# Side-chain replacements in a nanobody against a LuxR-type regulator

The target is a LuxR C-terminal-related transcriptional regulator from Neptuniibacter sp., possibly a single domain of it.

Target sequence: MPSKKVDQLTERQKTVLEGIVQGKSFYVIGCDLGISEAGVRDHMDRIYKRIGVNNRTAAAVAYLKHLNPGMKTRAIGM

Starting nanobody, numbered sequentially along the chain: QVQLVESGGGSVQAGGSLRLSCAASGTTLNRKIVGWFRQAPGKEREGVAALNERLGVTYYADSVKGRFTVSLDNAKNTVYLQMNSLKPEDTALYYCAARKPTAYPFLDPEGYAYWGQGTQVTVSA

Structure prediction before any mutation:
């Protein structure tokens, strides 16, 4: 479960995910962290591999589920 | 500038249904977290349901899971709370509220910056 693997992320990686939850672009997240947009993309690629997801929405949802047990995703297939 | 206006409250018998509406102006709800809260006489305000539409996630209080559904109509900038299988203990003044989309707990009223005036729901036995 991706949300169970969030504890394996670094504090920097969690900070990147917080920006995604807030709806920030990679450019804005890079500005906030003092790194390039490409640097943010590199962080995201490592996050994807670490927690087993393939896009930023899934990563943000996994992060939120970790912090808010019992959260539901609207059913895909409804 | 931001205004939230609830409607749809009323009186129903136990087992009945109501749909609450919350129309927003001065902000767009699809980029915020929207929550429904309630307060019964003599009790503290409690979170009922919350929605982050952009991420497609919801959070419900245990007491309402399976009975209540929160949704957003983007075109009308209006959030709804569909309340089914109502019980007398659901009687309360219901508020909609909105906040920045952060990871802060969804049902904690301290996280919400904008509030409606409330609509009364009364469920008789």
């Amino acid at each position: 479960m991706p949300s169970k693997k969030v504890d394996q992320l670094t504090e920097r990686q969690k900070t990147v995910l917080e920006g995604i939850v807030q709806g920030k672009s990679f450019y804005v997240i890079g500005c906030d962290l003092g790194i390039s947009e490409a640097g943010v993309r590199d962080h995201m690629d490592r996050i994807y591999k670490r927690i087993g997801v393939n896009n930023r929405t899934a990563a943000a949802v996994a992060y939120l589920k970790h912090l808010n047990p019992g959260m539901k995703t609207r059913a895909i297939g409804m | 500038q931001v205004q939230l206006v609830e409607s749809g409250g009323g009186s129903v018998q136990a087992g009945g249904s109501l749909r609450l509406s919350c129309a927003a102006s001065g902000t767009t709800l699809n980029r915020k977290i929207v929550g429904w809260f309630r307060q019964a006489p003599g009790k503290e305000r409690e979170g009922v349901a919350a929605l982050n539409e952009r991420l497609g996630v919801t959070y419900y209080a245990d007491s309402v899971k399976g009975r209540f559904t929160v949704s957003l109509d983007n075109a009308k900038n209006t959030v709804y709370l569909q309340m089914n299988s109502l019980k007398p203990e659901d009687t309360a003044l219901y508020y909609c509220a909105a906040r920045k989309p952060t990871a802060y707990p969804f049902l904690d009223p301290e996280g919400y910056a904008y509030w409606g005036q409330g609509t009364q729901v009364t469920v008789s036995a």

All structures and binding effects described here are computational predictions, with no experimental measurement behind them.

## F106->I

The first candidate shortens F106, in the binder's CDR3, to isoleucine. The phenylalanine rests against target L64, N68 and M71.

The replacement is predicted to be severely damaging, and the starting design remains the running best. No reliable binding pose emerges. In these surroundings, a compact branched side chain may be unable to cover the surface that the ring spans.

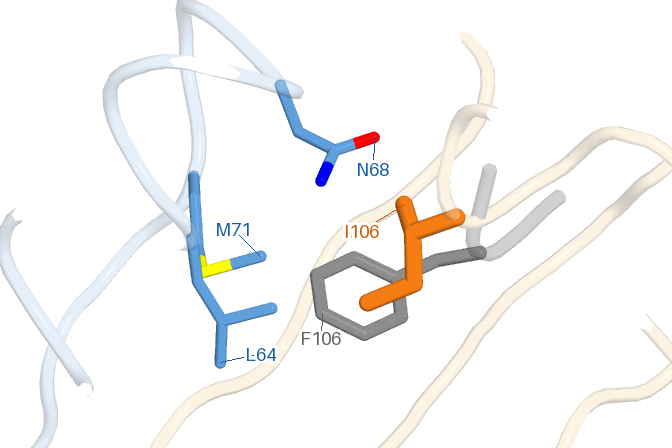
F106->I beside target L64, N68 and M71, with the old side chain in gray, the new one in orange and target residues in blue. Dashes in these pictures mark polar contacts in a single prediction; the text goes by what most predictions agree on, which may be fewer bonds.

## L55->A and T58->A

Both replacements lie in CDR2, where L55 leans on target helix residue A60 and T58 makes a backbone-to-backbone hydrogen bond with target K72.

This candidate is expected to be a much weaker binder and is dropped. Its placement on the target is uncertain. Alanine can still form backbone bonds, so lost leucine packing is a plausible cause, though the two effects cannot be separated.

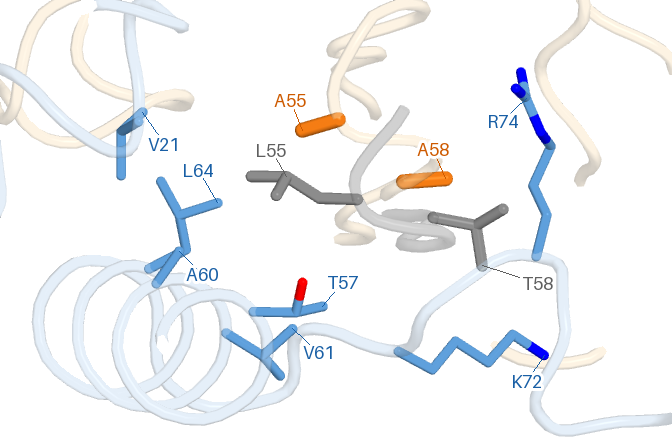
L55->A and T58->A with target V21, T57, A60, V61, L64, K72 and R74.

## E53->T and G56->A

These CDR2 residues both hold target R74: E53 through a salt bridge and G56 through a backbone hydrogen bond.

The pair is expected to hurt badly, and the starting design stays. The model finds no convincing pose. Threonine cannot supply the negative charge that complements arginine, which may explain the loss, although the added methyl group at 56 could contribute.

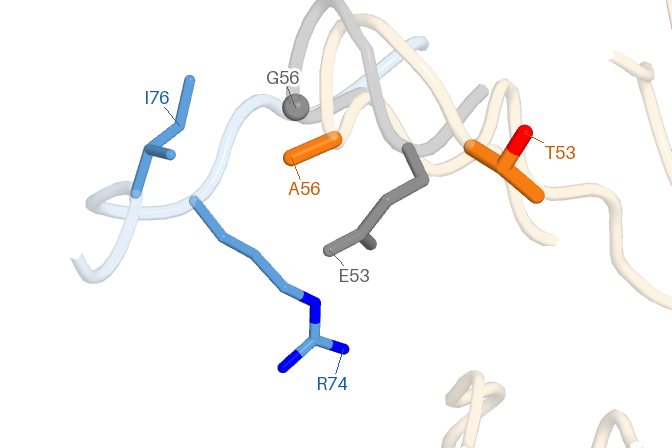
E53->T and G56->A near target R74 and I76.

## N52->F

Binder N52, also in CDR2, has no lasting contact with the target. Here it becomes phenylalanine.

The replacement is predicted to be advantageous and gives a new running best. F52 packs against target L64, while binder L55 loosens from target A60 and binder T102 from target Q22. A nonpolar side chain probably suits this hydrophobic helix surface better than an amide does.

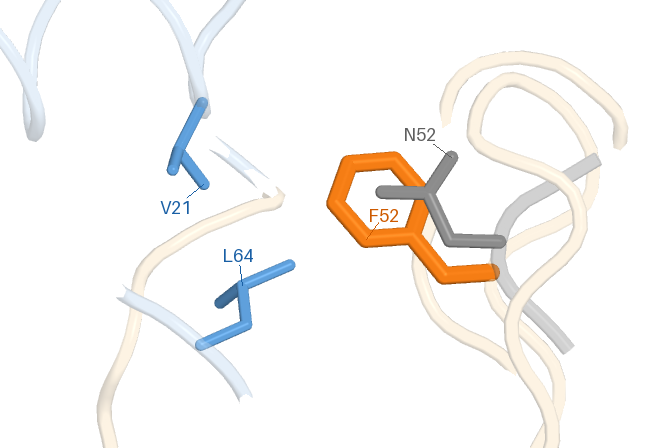
N52->F with target V21 and L64.

## L55->D and F106->Y

Binder L55 now only grazes target T57, A60, V61 and L64, while F106 still sits against target L64, N68 and M71.

A far weaker binder is expected from this pair, so neither replacement is kept. There is no dependable pose to inspect. Both add polarity near hydrophobic residues, and stripping water from a charged aspartate there could be especially costly.

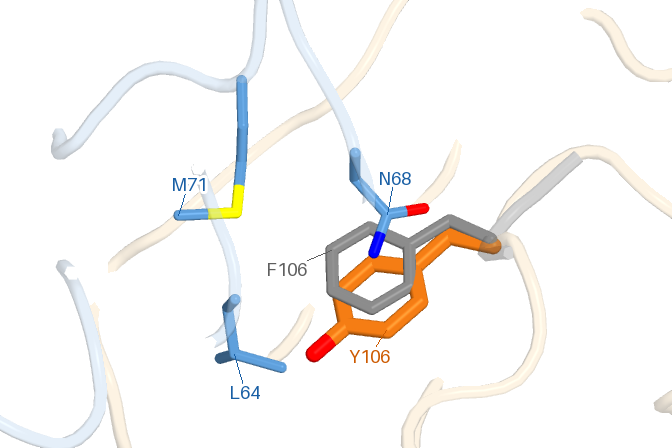
F106->Y near target L64, N68 and M71, with the variant overlaid on the earlier design's pose.

## G56->T and V57->Y

In CDR2, G56 bonds to the backbone of target R74, and V57 touches target M71.

Together the replacements are predicted to be highly damaging and are discarded. Yet T56 keeps the backbone bond, Y57 reaches target L64 as well as M71, and binder T58 gains a hydrogen bond to the target K72 backbone. The contacts do not explain the decline.

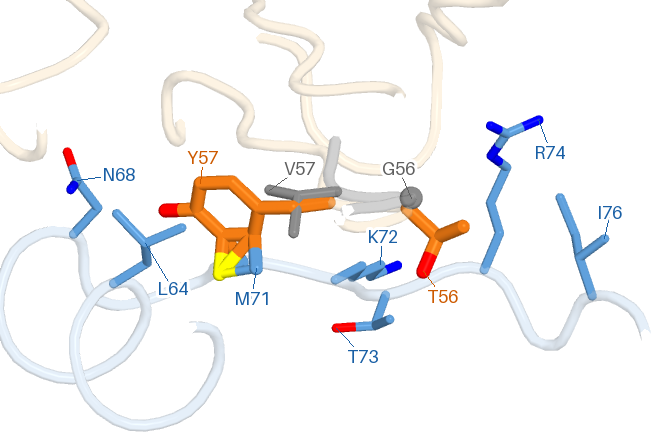
G56->T and V57->Y with target L64, N68, M71, K72, T73, R74 and I76.

## L55->I and G56->L

This candidate alters binder L55, in light contact with target T57, A60, V61 and L64, and binder G56, the backbone partner of target R74.

It is expected to hurt greatly, leaving the running best unchanged. I55 packs on target T57 and V61, and L56 keeps the backbone bond while adding packing on target R74 and I76. Extra contact is evidently no guarantee; these side chains may strain the CDR2 turn.

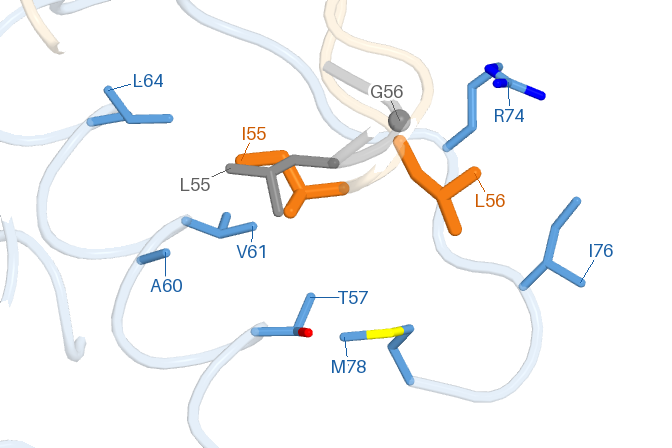
L55->I and G56->L among target T57, A60, V61, L64, R74, I76 and M78.

## Y59->F

Binder Y59 in CDR2 lies against target loop residues N68, G70 and M71 and hydrogen-bonds to the backbone of target P69.

Removing its hydroxyl is predicted to be tolerated, without gain, so tyrosine stays. F59 keeps the packing but loses the hydrogen bond, and binder F106 slips away from target N68. Covering the loop seems to matter more than bonding to it.

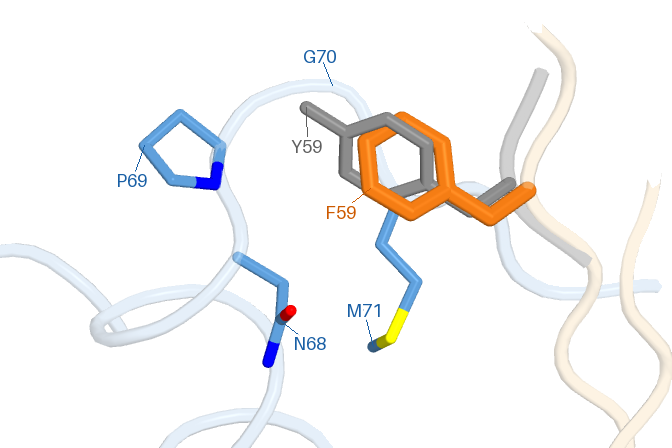
Y59->F against target N68, P69, G70 and M71.

## T58->E and P105->R

Binder T58 pairs its backbone with that of target K72, whereas P105 in CDR3 merely brushes target N68.

This candidate is expected to be a stronger binder and becomes the running best. E58 keeps the backbone bond and adds a salt bridge to target R74, while R105 remains peripheral. Binder L55 regains target A60, but the hydrogen bonds from binder Y59 to target P69 and from binder A103 to target E18 disappear. An acid beside this basic loop is a plausible benefit, though removing the proline may also matter.

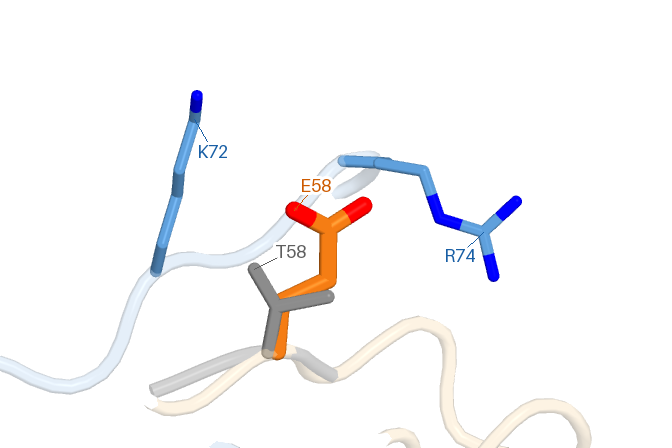
T58->E with target K72 and R74.

## R31->K and L55->I

R31 in the binder's CDR1 makes only faint contact with target G23, and L55 packs on target A60.

The combination is expected to hurt and is set aside. K31 has no steady partner, I55 touches target A60, V61 and L64, and binder L51 meets target R74. These contacts offer no clear explanation. Both candidates containing I55 fare poorly, hinting that branching near the backbone is unwelcome, but each carries a second replacement.

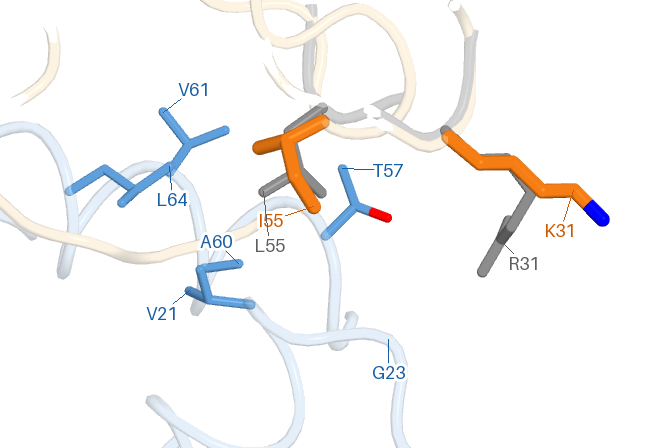
R31->K and L55->I with target V21, G23, T57, A60, V61 and L64.

## Y59->L and F106->I

Two binder aromatics become aliphatic. At this stage Y59 contacts target N68 and M71, and F106 contacts target L64 and M71.

The pair is predicted to be advantageous and is carried forward as the running best. L59 covers target N68, G70 and M71, and I106 settles on target N68. Binder L55 also reaches target L64, and binder T102 and A103 form hydrogen bonds to target E18.

Smaller side chains may let both loops seat more closely. F106->I alone is predicted to be severely damaging in the starting design, so its effect appears to depend on the other replacements present.

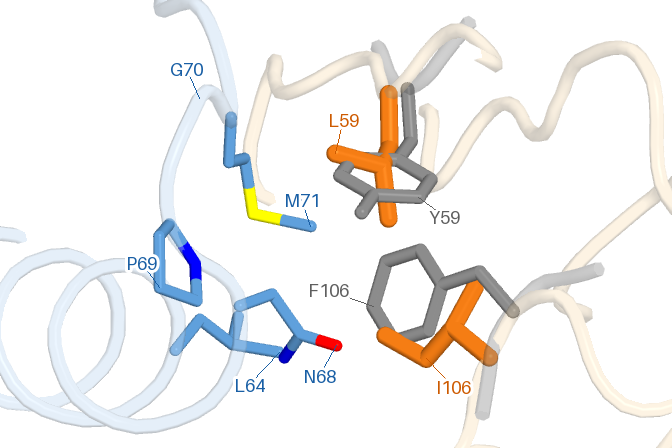
Y59->L and F106->I with target L64, N68, P69, G70 and M71.

## F52->M

Binder F52, now packed against target V21 and L64, gives way to methionine.

The replacement is expected to make little difference, and F52 is retained. M52 touches the same residues, although binder L55 loses target L64. A flexible nonpolar chain apparently serves about as well as a ring.

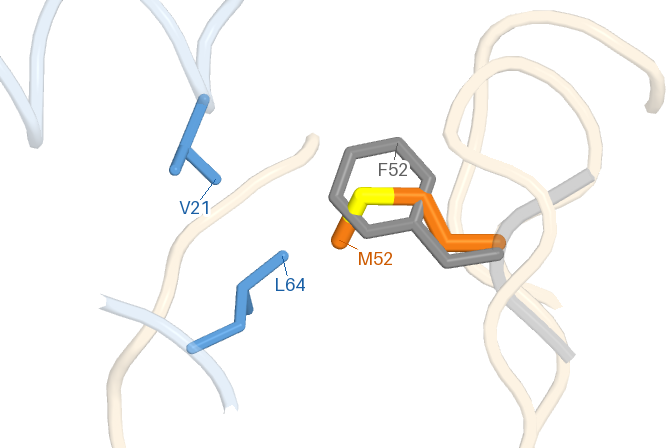
F52->M beside target V21 and L64.

## I106->H

Binder I106 rests on target N68, and this candidate puts a more polar ring in its place.

Histidine is predicted to be tolerated, but does not displace the running best. It only skims target L64 and M71, suggesting that the interface now depends little on close packing at 106.

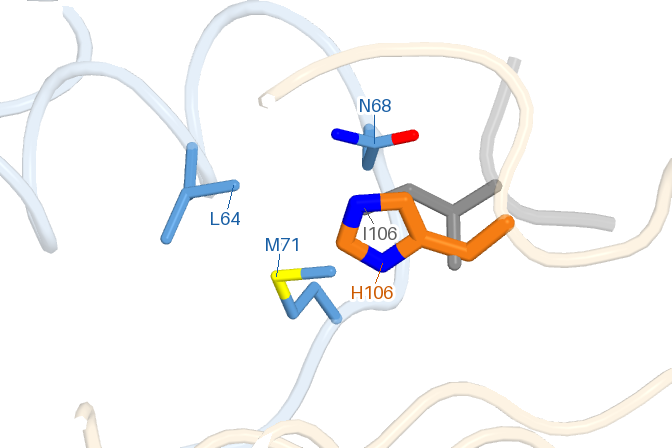
I106->H near target L64, N68 and M71.

## R31->S and G56->D

Binder R31 has no persistent target contact by now, while G56 maintains its backbone bond with target R74.

The pair is predicted to be roughly neutral and is not adopted. S31 stays unengaged, D56 adds a salt bridge to target R74 alongside the backbone bond, and binder L51 packs on that arginine too. Glycine is therefore not indispensable; charge attraction may offset a cost of adding a side chain here.

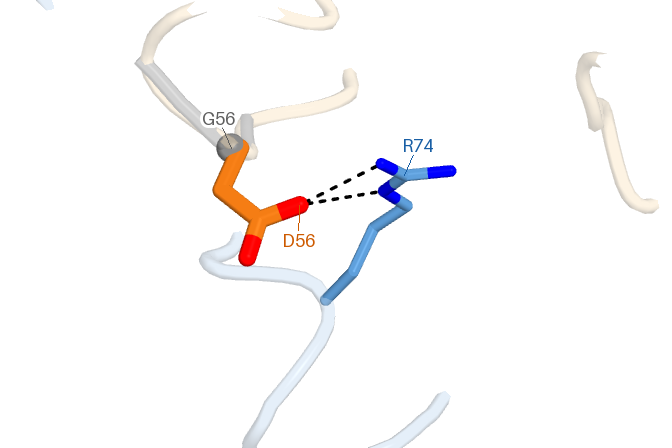
G56->D with target R74.

## L51->Y and P101->A

In the binder, L51 of CDR2 lightly touches target R74, and P101 of CDR3 packs against target Q22.

A weaker binder is expected, so both original residues stay. Y51 packs on and hydrogen-bonds to target R74, and CDR3 gains contacts with target L67, N68 and M71. However, A101 only grazes target V21 and Q22, binder F52 and L55 leave V21, and L55 also leaves target L64. Lost helix packing and proline rigidity may outweigh the gains.

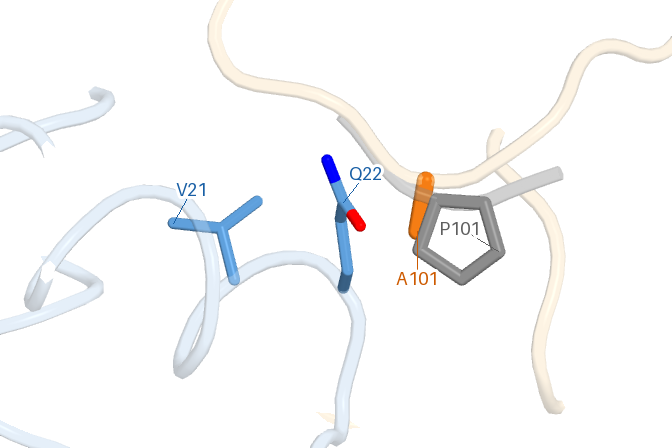
P101->A near target V21 and Q22.

## E58->T and Y104->G

Binder E58 now holds the target only through its backbone bond to K72. Y104 in CDR3 packs against target E18 and L67 and hydrogen-bonds to target Y63.

Despite removing a whole ring, the pair is predicted to be tolerated, and the running best stands. T58 keeps the backbone bond, G104 bonds to target N68, and binder P101, T102 and I106 gain contacts with target Q22 or M71. This rearrangement may compensate both for the tyrosine and for packing that binder F52 and L55 lose on the helices.

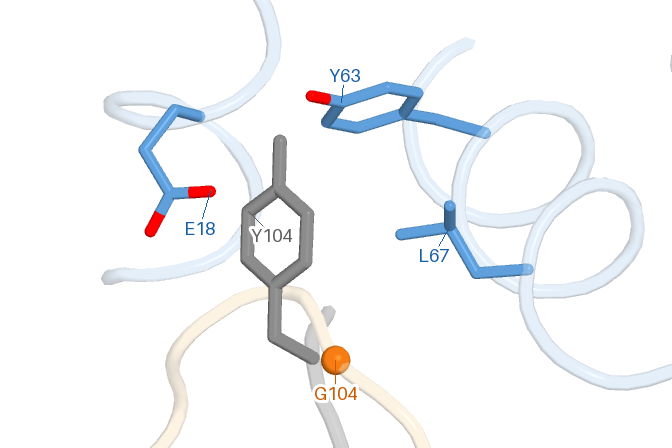
Y104->G with target E18, Y63 and L67.

## R54->H

R54 in the binder's CDR2 donates hydrogen bonds to the backbone of target I20 and V21.

Histidine here is expected to hurt severely and is rejected. H54 rests on target G23 instead. Binder K65 picks up target K72, but binder L55, V57 and T102 lose their contacts with target L64, V61 and E18, respectively. Arginine probably anchors the pose by reaching carbonyls at the end of a helix, which the shorter histidine fails to do.

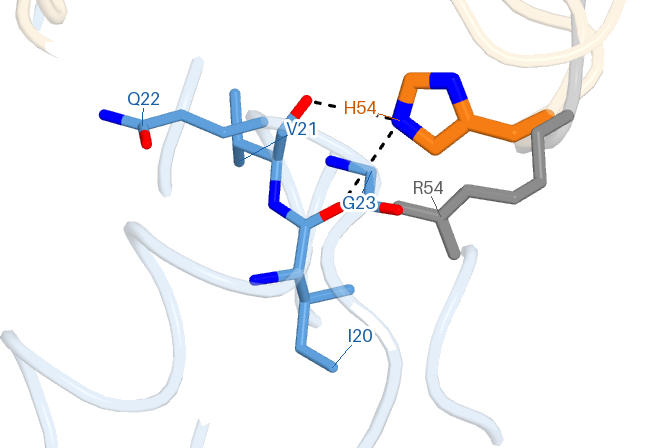
R54->H with target I20, V21, Q22 and G23, the old binder overlaid on the new pose.

## F52->L

Leucine replaces binder F52, whose ring contacts target V21 and L64.

The replacement is expected to neither help nor hurt appreciably, so F52 remains. L52 just brushes target V21, and binder L55 loses target A60 and L64. The contacts do not explain this tolerance, but nonpolar character at 52 may count for more than exact fit.

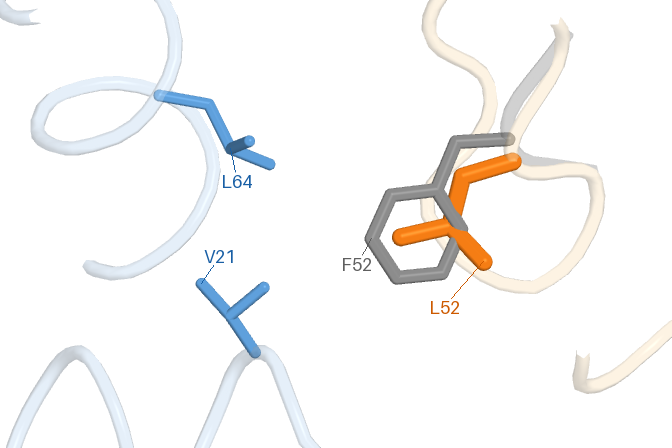
F52->L near target V21 and L64.

## The final design

The best design overall carries N52->F, T58->E, Y59->L, P105->R and F106->I. It has a confidently modelled interface and is expected to be a much stronger binder than the starting nanobody.

Final sequence: QVQLVESGGGSVQAGGSLRLSCAASGTTLNRKIVGWFRQAPGKEREGVAALFERLGVELYADSVKGRFTVSLDNAKNTVYLQMNSLKPEDTALYYCAARKPTAYRILDPEGYAYWGQGTQVTVSA

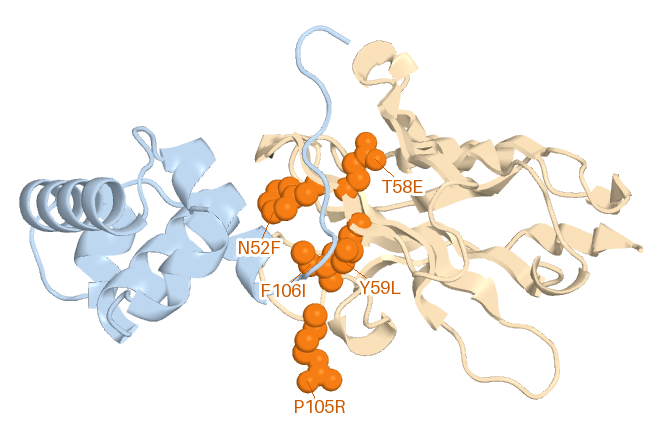
The whole final complex, with the target in pale blue, the binder in pale orange and side chains that differ from the start as orange spheres.

## What this target wants from a binder

The predictions favor nonpolar CDR2 side chains over the target's helical patch of V21, A60, V61 and L64. Binder position 52 accepts phenylalanine, methionine or leucine, with L55 and V57 completing the cover. Arginine at binder 54 has the clearest individual support, probably because it reaches the target I20 and V21 backbone.

Along the target loop, the favored arrangement has backbone bonds from binder 56 and 58 to R74 and K72, an acid at binder 53 facing R74, and a hydrophobic residue at binder 59 over N68, G70 and M71. Further salt bridges are less certain to help, and the one from E58 is absent in the final model.

In CDR3, binder P101 rests on target Q22, T102 and A103 bond to target E18, and A103 also nestles against target V21, Y63 and L64. Binder Y104 appears replaceable, at least alongside T58, and the preference at 106 depends on its surroundings.

The predictions argue against shortening R54 and, more tentatively because these replacements come in pairs, against changing L55, removing the charge of E53 or putting uncharged bulk at binder 56 and 57. Additional contacts alone are a poor guide to predicted binding.